User: The target is a response regulator receiver sensor signal transduction histidine kinase from Chloroflexota, possibly just one domain.

Target sequence: MRIVYVEDNLANVALIERICQMNDDQLATYNDAETALAGIHPGESDLILMDLHLGNRSMDGLQLTRLLRQKGIGEPIVAITAYDTMGFGDQYAAAGCDVYVRKPVSIRSMLNLINQYR

Starting minibinder: MSLEKELLLILAKIVLSYRRKYGKSKKGKEILRKKLKKKAEKFIKEHFGSSSSGSSDSSSYDSLKNVFEDSLEEFDNYDDETIEFLIKRV

Structure prediction before any mutation:
Amino acid sequence: MRIVYVEDNLANVALIERICQMNDDQLATYNDAETALAGIHPGESDLILMDLHLGNRSMDGLQLTRLLRQKGIGEPIVAITAYDTMGFGDQYAAAGCDVYVRKPVSIRSMLNLINQYR
Amino acid sequence: MSLEKELLLILAKIVLSYRRKYGKSKKGKEILRKKLKKKAEKFIKEHFGSSSSGSSDSSSYDSLKNVFEDSLEEFDNYDDETIEFLIKRV
Repeated sequence: MRIVYVEDNLANVALIERICQMNDDQLATYNDAETALAGIHPGESDLILMDLHLGNRSMDGLQLTRLLRQKGIGEPIVAITAYDTMGFGDQYAAAGCDVYVRKPVSIRSMLNLINQYR
Repeated sequence: MSLEKELLLILAKIVLSYRRKYGKSKKGKEILRKKLKKKAEKFIKEHFGSSSSGSSDSSSYDSLKNVFEDSLEEFDNYDDETIEFLIKRV
């Protein structure tokens, strides 16, 4: 499976890298919104994992999601957020996220999440 | 393997070993943070204290410092199974 991960924290990136290595998934990572926007193209991935908190701004991931959808990205986008989802559920859907997951995410939860899109 | 990822794994192993022996008390967590800081400083010194020169060394130094600070924050959020998975060779 071809996975895109937008995340600026190396520990979180390394965790997903190990999952992808174990399952022979292809992984592309981006550590900021500008490079992700430039590098993600329609039809080149099967799943996009989006950390909404890029560069210490909680809205950077939502803005990136909106721009990707405007660019024609139709692939599933899973938002990963530290925020309480009760107050932000409509914002995630309005931006174009298909699903959201609250941090902290255990390895078991992350594996189950990724496997849903296989 | 990059120096950043190498430092990350070294720190993760220390966190896992410490938590298994001493748990997660507030005082013990502070002692752990000091141990991790000392280890990271030693690792950085060993890789840049012998370097011949360069502005590129300054950029790599900042990168390793960022790995330490960011990893310290995220390891607090990881359970032991997740840390074990991160460091386990397959």

Every structure and binding outcome here is computed rather than measured.

What does E74A+F85N do to the binder in round 1?

Model: E74, in helix 3, touches target N9 and N12, while F85, in helix 4, nestles among target L15, R18, I19, M22 and I107. Predicted binding is far weaker. No reliable pose emerges, possibly because polar asparagine suits that largely hydrophobic patch poorly, though either change could be responsible.

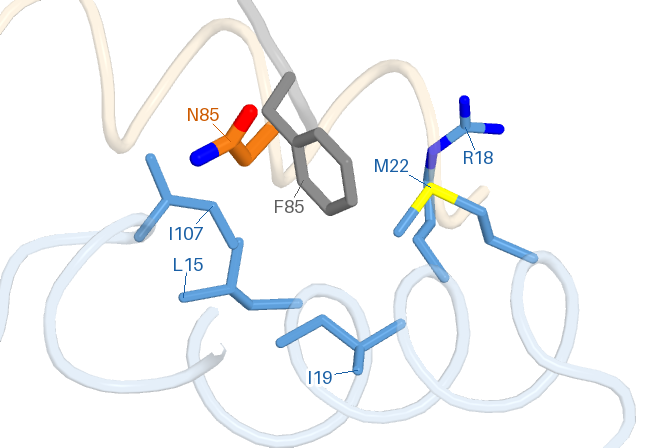
F85N is overlaid on the earlier pose, old side chain gray and new orange, with target L15, R18, I19, M22 and I107 in blue. These views use one predicted model apiece and draw its polar contacts as dashes; the description keeps to bonds found in a majority of the models.

User: Round 2 tries F85Y+L86M on the starting design. What happens?

Model: Beside F85, L86 rests on target A14. The variant is far inferior by the score. It cannot be placed confidently, so a cost for burying tyrosine's hydroxyl is only a guess.

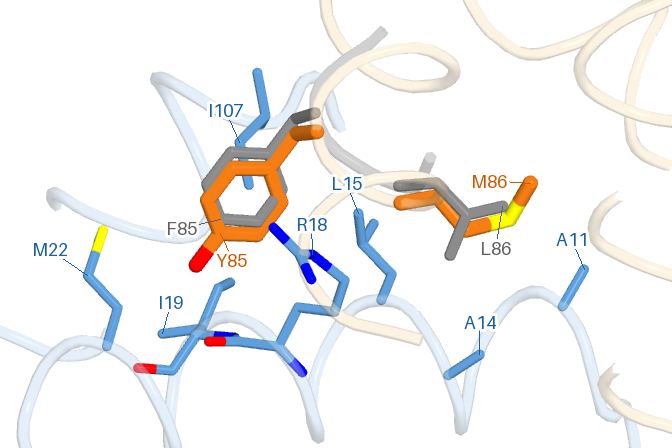
F85Y+L86M is overlaid on the earlier pose near target A14, L15 and I19.

User: And F75I+Y78W in round 3?

Model: F75, in helix 3, grazes target A11; loop residue Y78 touches A11 and hydrogen-bonds to it and target N12. Predicted binding is improved, making this the current lead. I75 now sits against A11, and W78 covers A11 and target L15. Together, their nonpolar contacts may outweigh the lost hydrogen bonds.

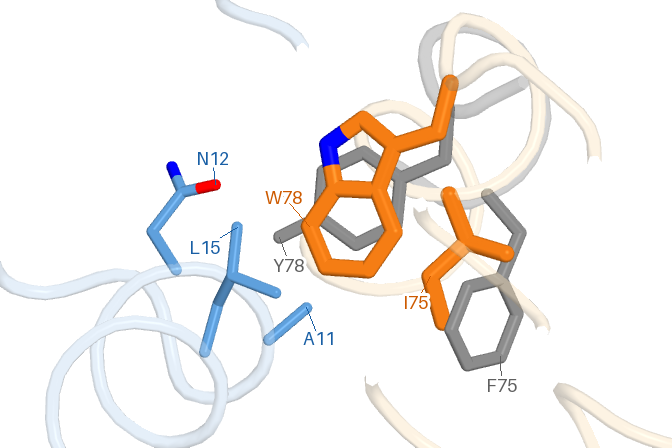
F75I+Y78W appears with target A11, N12 and L15.

User: How does E4Y+V67F fare in round 4?

Model: E4, in helix 1, and V67, in helix 3, both contact target L10. The pair is predicted to bind worse than the current lead. Both rings still reach L10, but binder N77 loses target P104, perhaps because their bulk nudges the binder.

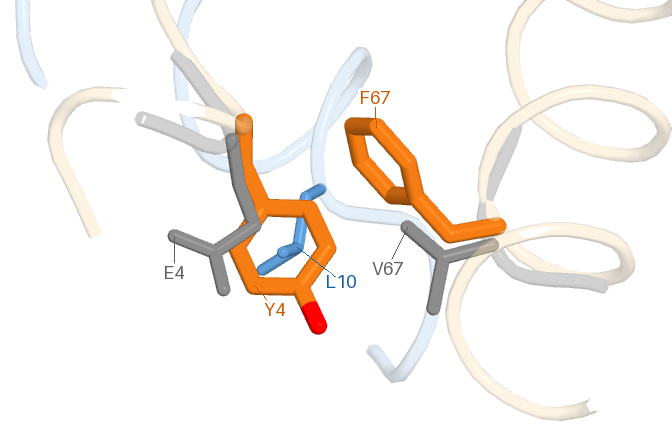
E4Y+V67F is shown beside target L10.

User: What about S71R+F85W in round 5?

Model: S71, in helix 3, brushes target N9, L10 and A11, and F85 occupies the hydrophobic patch. By the model, this variant is much less likely to bind. Its placement is uncertain; either larger side chain might crowd the interface.

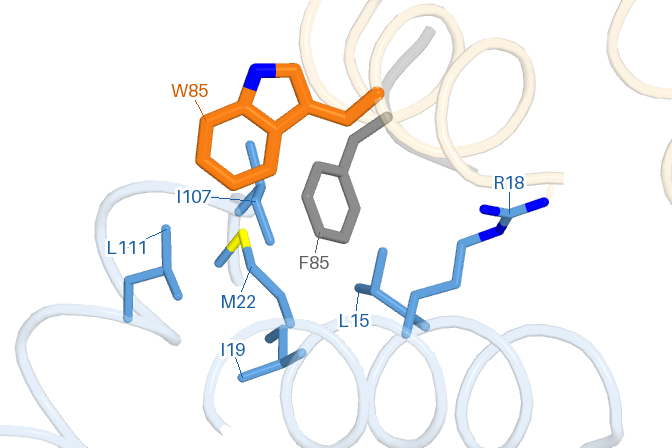
F85W is superimposed on the earlier pose among target I19, M22 and I107.

User: Round 6 brings S71A+R89D. What follows?

Model: S71 skims target N9 through A11, and loop residue R89 hardly reaches target R18. Predicted binding is stronger, and both changes join the current lead. A71 settles against A11, binder F68 gains target L10, and D89 stays peripheral. Closer packing or less repulsion from R18 could explain it.

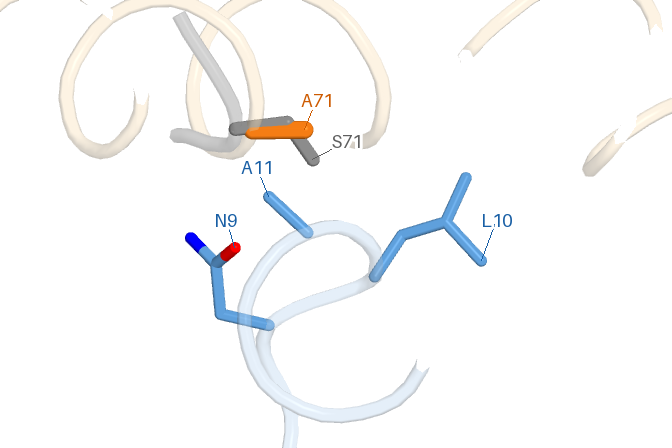
S71A is drawn with target N9, L10 and A11.

User: What does round 7, L8V+D70V+F85Y+L86F, give?

Model: L8, in helix 1, contacts target L10 and A11; D70, in helix 3, has a backbone hydrogen bond to target N9. F85 and L86 cover the patch and target A14. Predicted binding is reduced. V8 and V70 keep their contacts, but Y85 cedes target L15 and R18 to F86 and reaches target L111, suggesting a less favorable fit for helix 4.

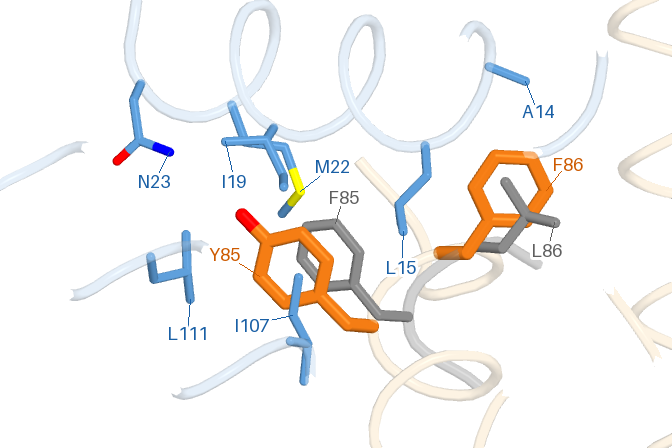
F85Y+L86F appears with target A14, L15, I107 and L111.

User: And A71V+L86M in round 8?

Model: A71 lies against target A11, and L86 against target A14. The result is inferior by the score. M86 adds target A11 and L15, but V71 holds no lasting contact and binder F68 loses target L10. Position 71 may lack room for valine.

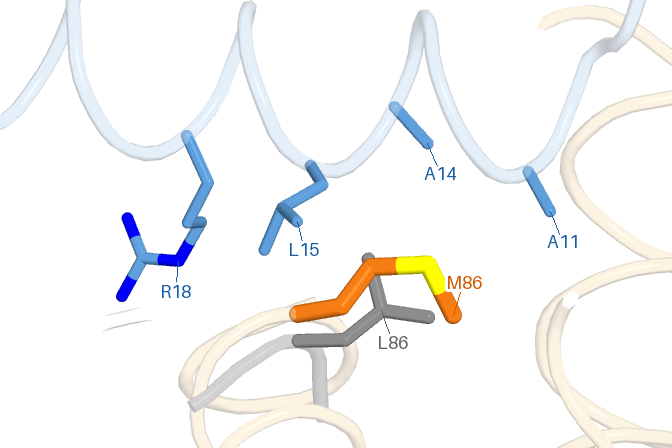
L86M is shown with target A11, A14, L15 and R18.

User: Round 9 is E74W+F85L. How does it compare?

Model: In the current lead, E74 hydrogen-bonds to target N12 and forms a salt bridge with target K103, while F85 fills the patch. Predicted binding is weaker. W74 moves to target A11 and L15, which L85 does not reach. The binder shifts, losing contacts with target L10 and E17, which probably adds to the cost of losing K103.

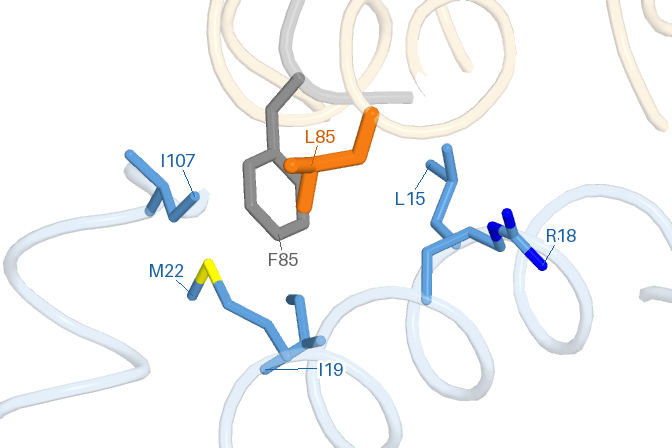
F85L is drawn among target L15, R18, I19, M22 and I107.

User: What about K5R+W78I+E81Y+F85Y in round 10?

Model: K5, in helix 1, pairs with target E17, and E81, in helix 4, with target R108; W78 and F85 share target L15. This combination is predicted to bind far worse. Without a dependable pose, disturbed packing and lost charge pairing remain inseparable suspects.

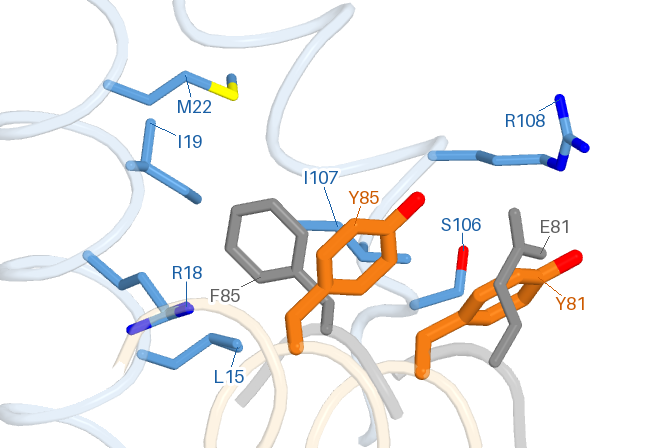
E81Y+F85Y is overlaid on the earlier pose near target L15, I107 and R108.

User: And round 11, V67A+E81M?

Model: V67 touches target L10; E81 leans on target I107 and bridges to R108. The model makes binding less likely. A67 keeps L10 and M81 keeps I107, but neutral methionine loses the salt bridge, a plausible cause.

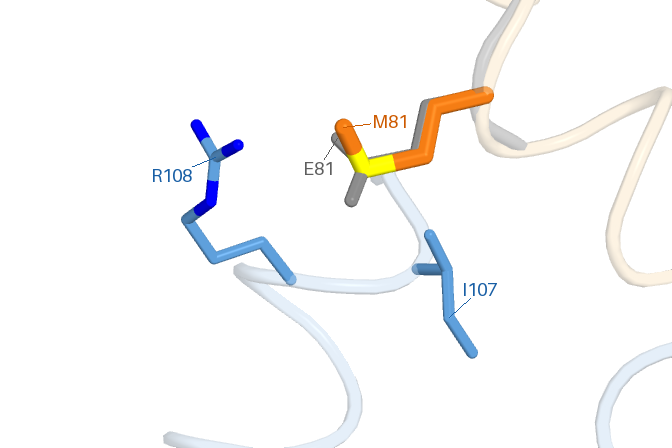
E81M appears beside target I107 and R108.

User: How does V67F+L86I do in round 12?

Model: V67 and L86 meet target L10 and A14, respectively. Predicted binding is greatly reduced. No trustworthy pose shows why, but both replacements are hydrophobic, so shape may be the problem.

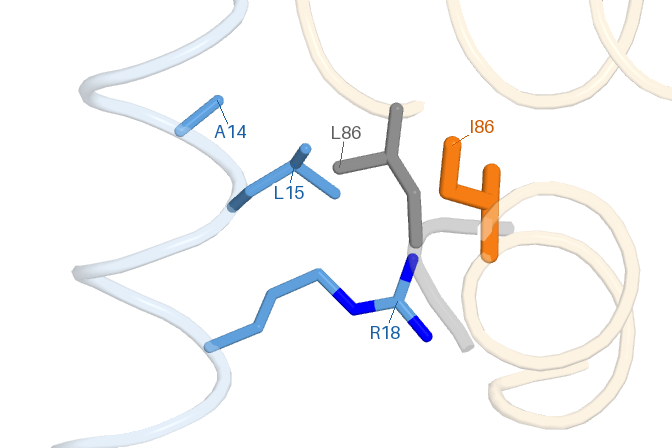
L86I is shown with target A14, L15 and R18.

User: Round 13 makes D70S+W78E. What results?

Model: D70 has its backbone bond to target N9, and W78 covers target A11 and L15. By the score, the variant is far inferior. Its pose is unresolved; placing a charge against that nonpolar surface is probably costly.

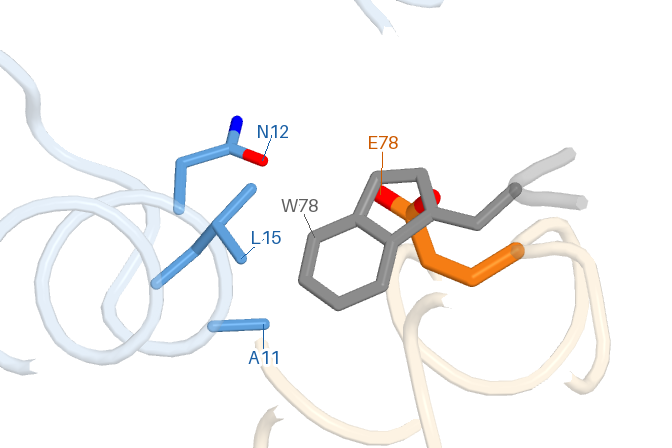
W78E is drawn with target A11, N12 and L15.

User: And E4D+I75E in round 14?

Model: E4 only grazes target L10, while I75 rests on target A11. Predicted binding is much weaker. No clear arrangement emerges, perhaps because glutamate must shed water to face alanine's methyl group.

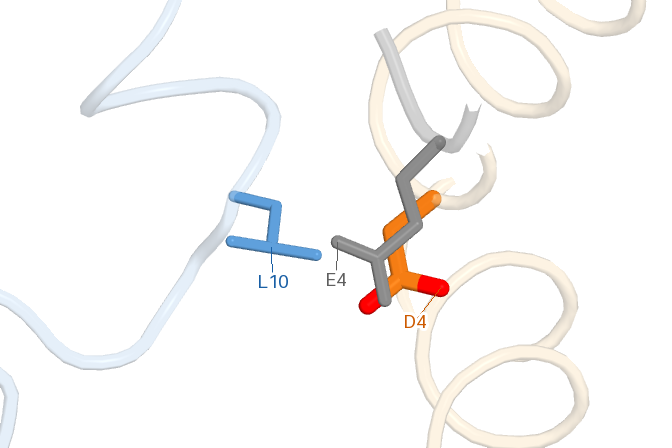
E4D appears beside target L10.

User: What comes of S55G+E73A+D76E+V90Q in round 15?

Model: S55 and V90 lie in loops, E73 and D76 in helix 3, and none consistently touches the target. This design is predicted to bind better and becomes the current lead. Only Q90 gains a contact, with target R18. That may help, though the other changes could act indirectly.

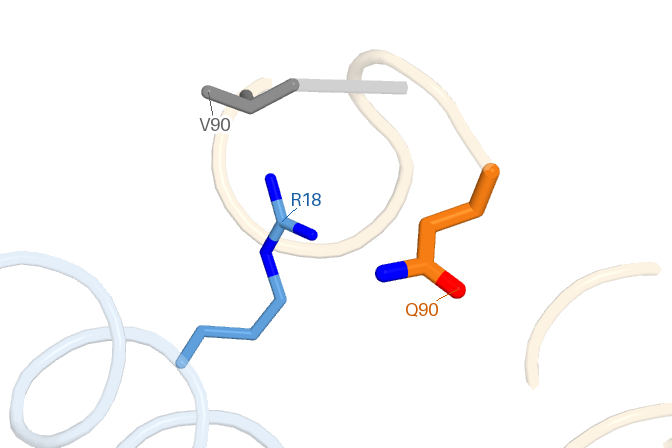
V90Q is shown by target R18, with the old binder overlaid on the new pose.

User: What about V67Y+A71L+T82V+F85D in round 16?

Model: V67 and A71 lie by target L10. T82, in helix 4, contacts target L15 and I107 and hydrogen-bonds to the latter's backbone, next to F85's patch. By the model, binding is far less likely. No credible pose remains; crowding, a lost hydroxyl and a buried charge could each contribute.

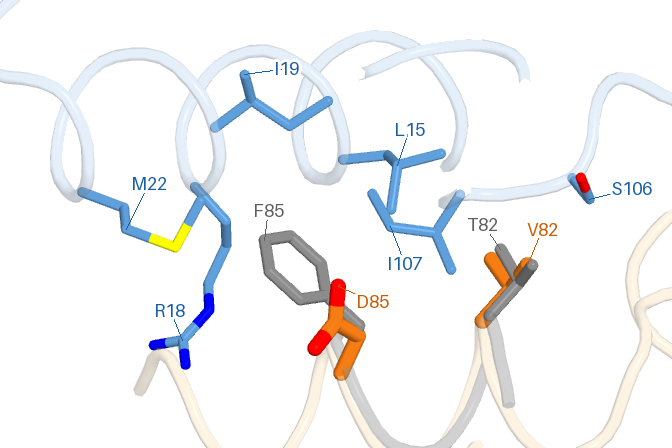
T82V+F85D is superimposed on the earlier pose near target L15, I19 and I107.

User: How does K5L+E74Q fare in round 17?

Model: K5 now just brushes target E17 and Q21, while E74 bonds with target N12 and K103. Predicted binding is reduced. L5 skims target A14, and binder Q90 loses target R18. Q74 stays near N12 without the hydrogen bond or salt bridge, suggesting the negative charge matters.

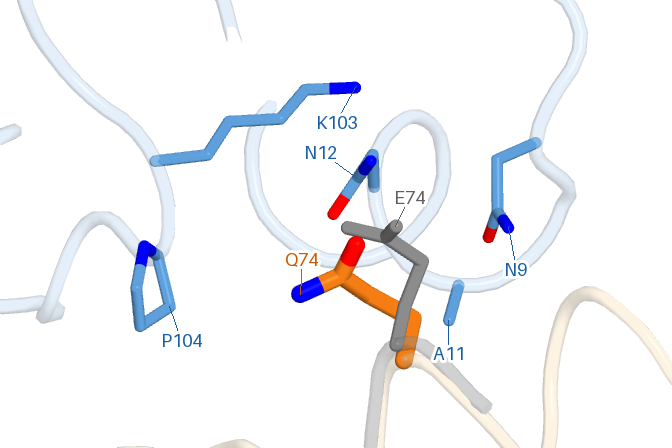
E74Q is drawn with target N9, N12 and K103.

User: And E46K+H47N+N77L+K88A in round 18?

Model: E46 and H47, in helix 2, make no lasting target contact. N77, in helix 3, touches target P104, and loop residue K88 has a backbone hydrogen bond to target R18. Predicted binding is essentially unchanged, so the current lead stays. L77 and A88 preserve both contacts, which apparently do not need the original side chains.

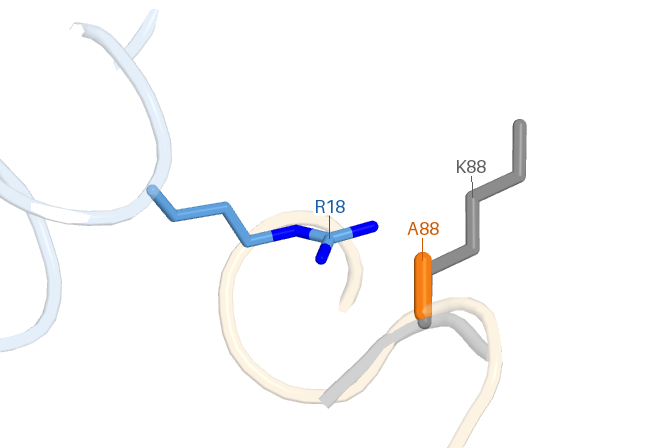
K88A appears beside target R18.

User: What does E74R+E81Y do in round 19?

Model: E74 and E81 pair with target K103 and R108, respectively. The variant is predicted to bind far worse. It has no reliable placement, plausibly because both salt bridges are removed and R74 could repel K103.

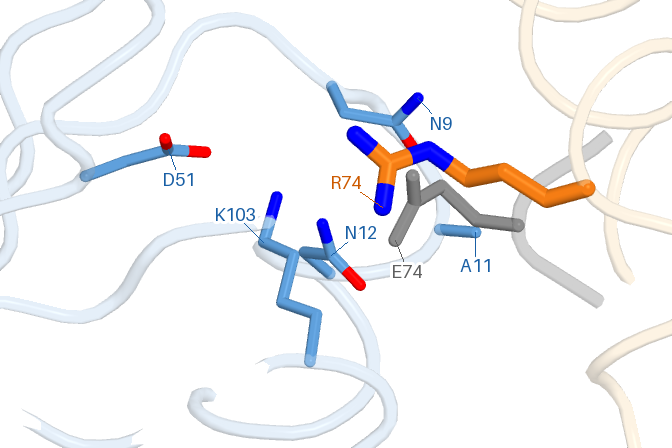
E74R is overlaid on the earlier pose near target N9, N12 and K103.

User: Which design is best overall, and what does this target want?

Model: The round 15 design, carrying S55G+S71A+E73A+F75I+D76E+Y78W+R89D+V90Q, is predicted to bind far better than the start, with a confidently modelled interface.

Its sequence: MSLEKELLLILAKIVLSYRRKYGKSKKGKEILRKKLKKKAEKFIKEHFGSSSSGGSDSSSYDSLKNVFEDALAEIENWDDETIEFLIKDQ

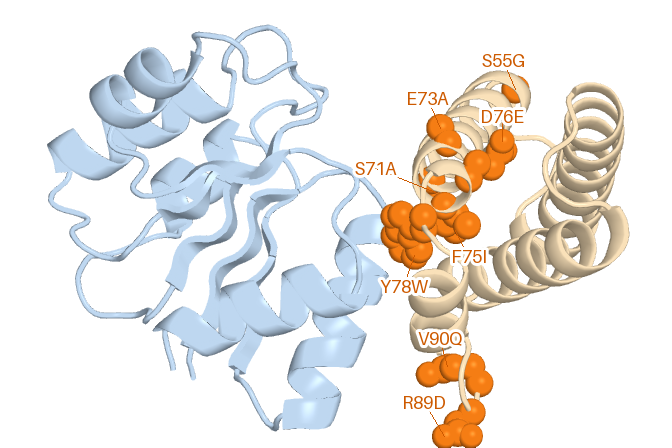
The final complex shows the target pale blue, the binder pale orange and side chains differing from the start as orange spheres.

The predictions favor a hydrophobic center: binder L8, V67 and F68 around target L10, I75 and W78 over target A11, L86 on target A14, and F85 among target L15, R18, I19, M22 and I107. They also favor a small residue at binder position 71, T82's hydrogen bond to target I107, and glutamates at 74 and 81 facing target K103 and R108. Target R18 takes a backbone bond from binder position 88 and a contact from Q90.

They disfavor extra bulk at binder positions 67 and 71, acids at 75, 78 or 85, replacing F85 or L86, and losing either salt bridge. Since every round combines changes, each single-position preference remains an inference.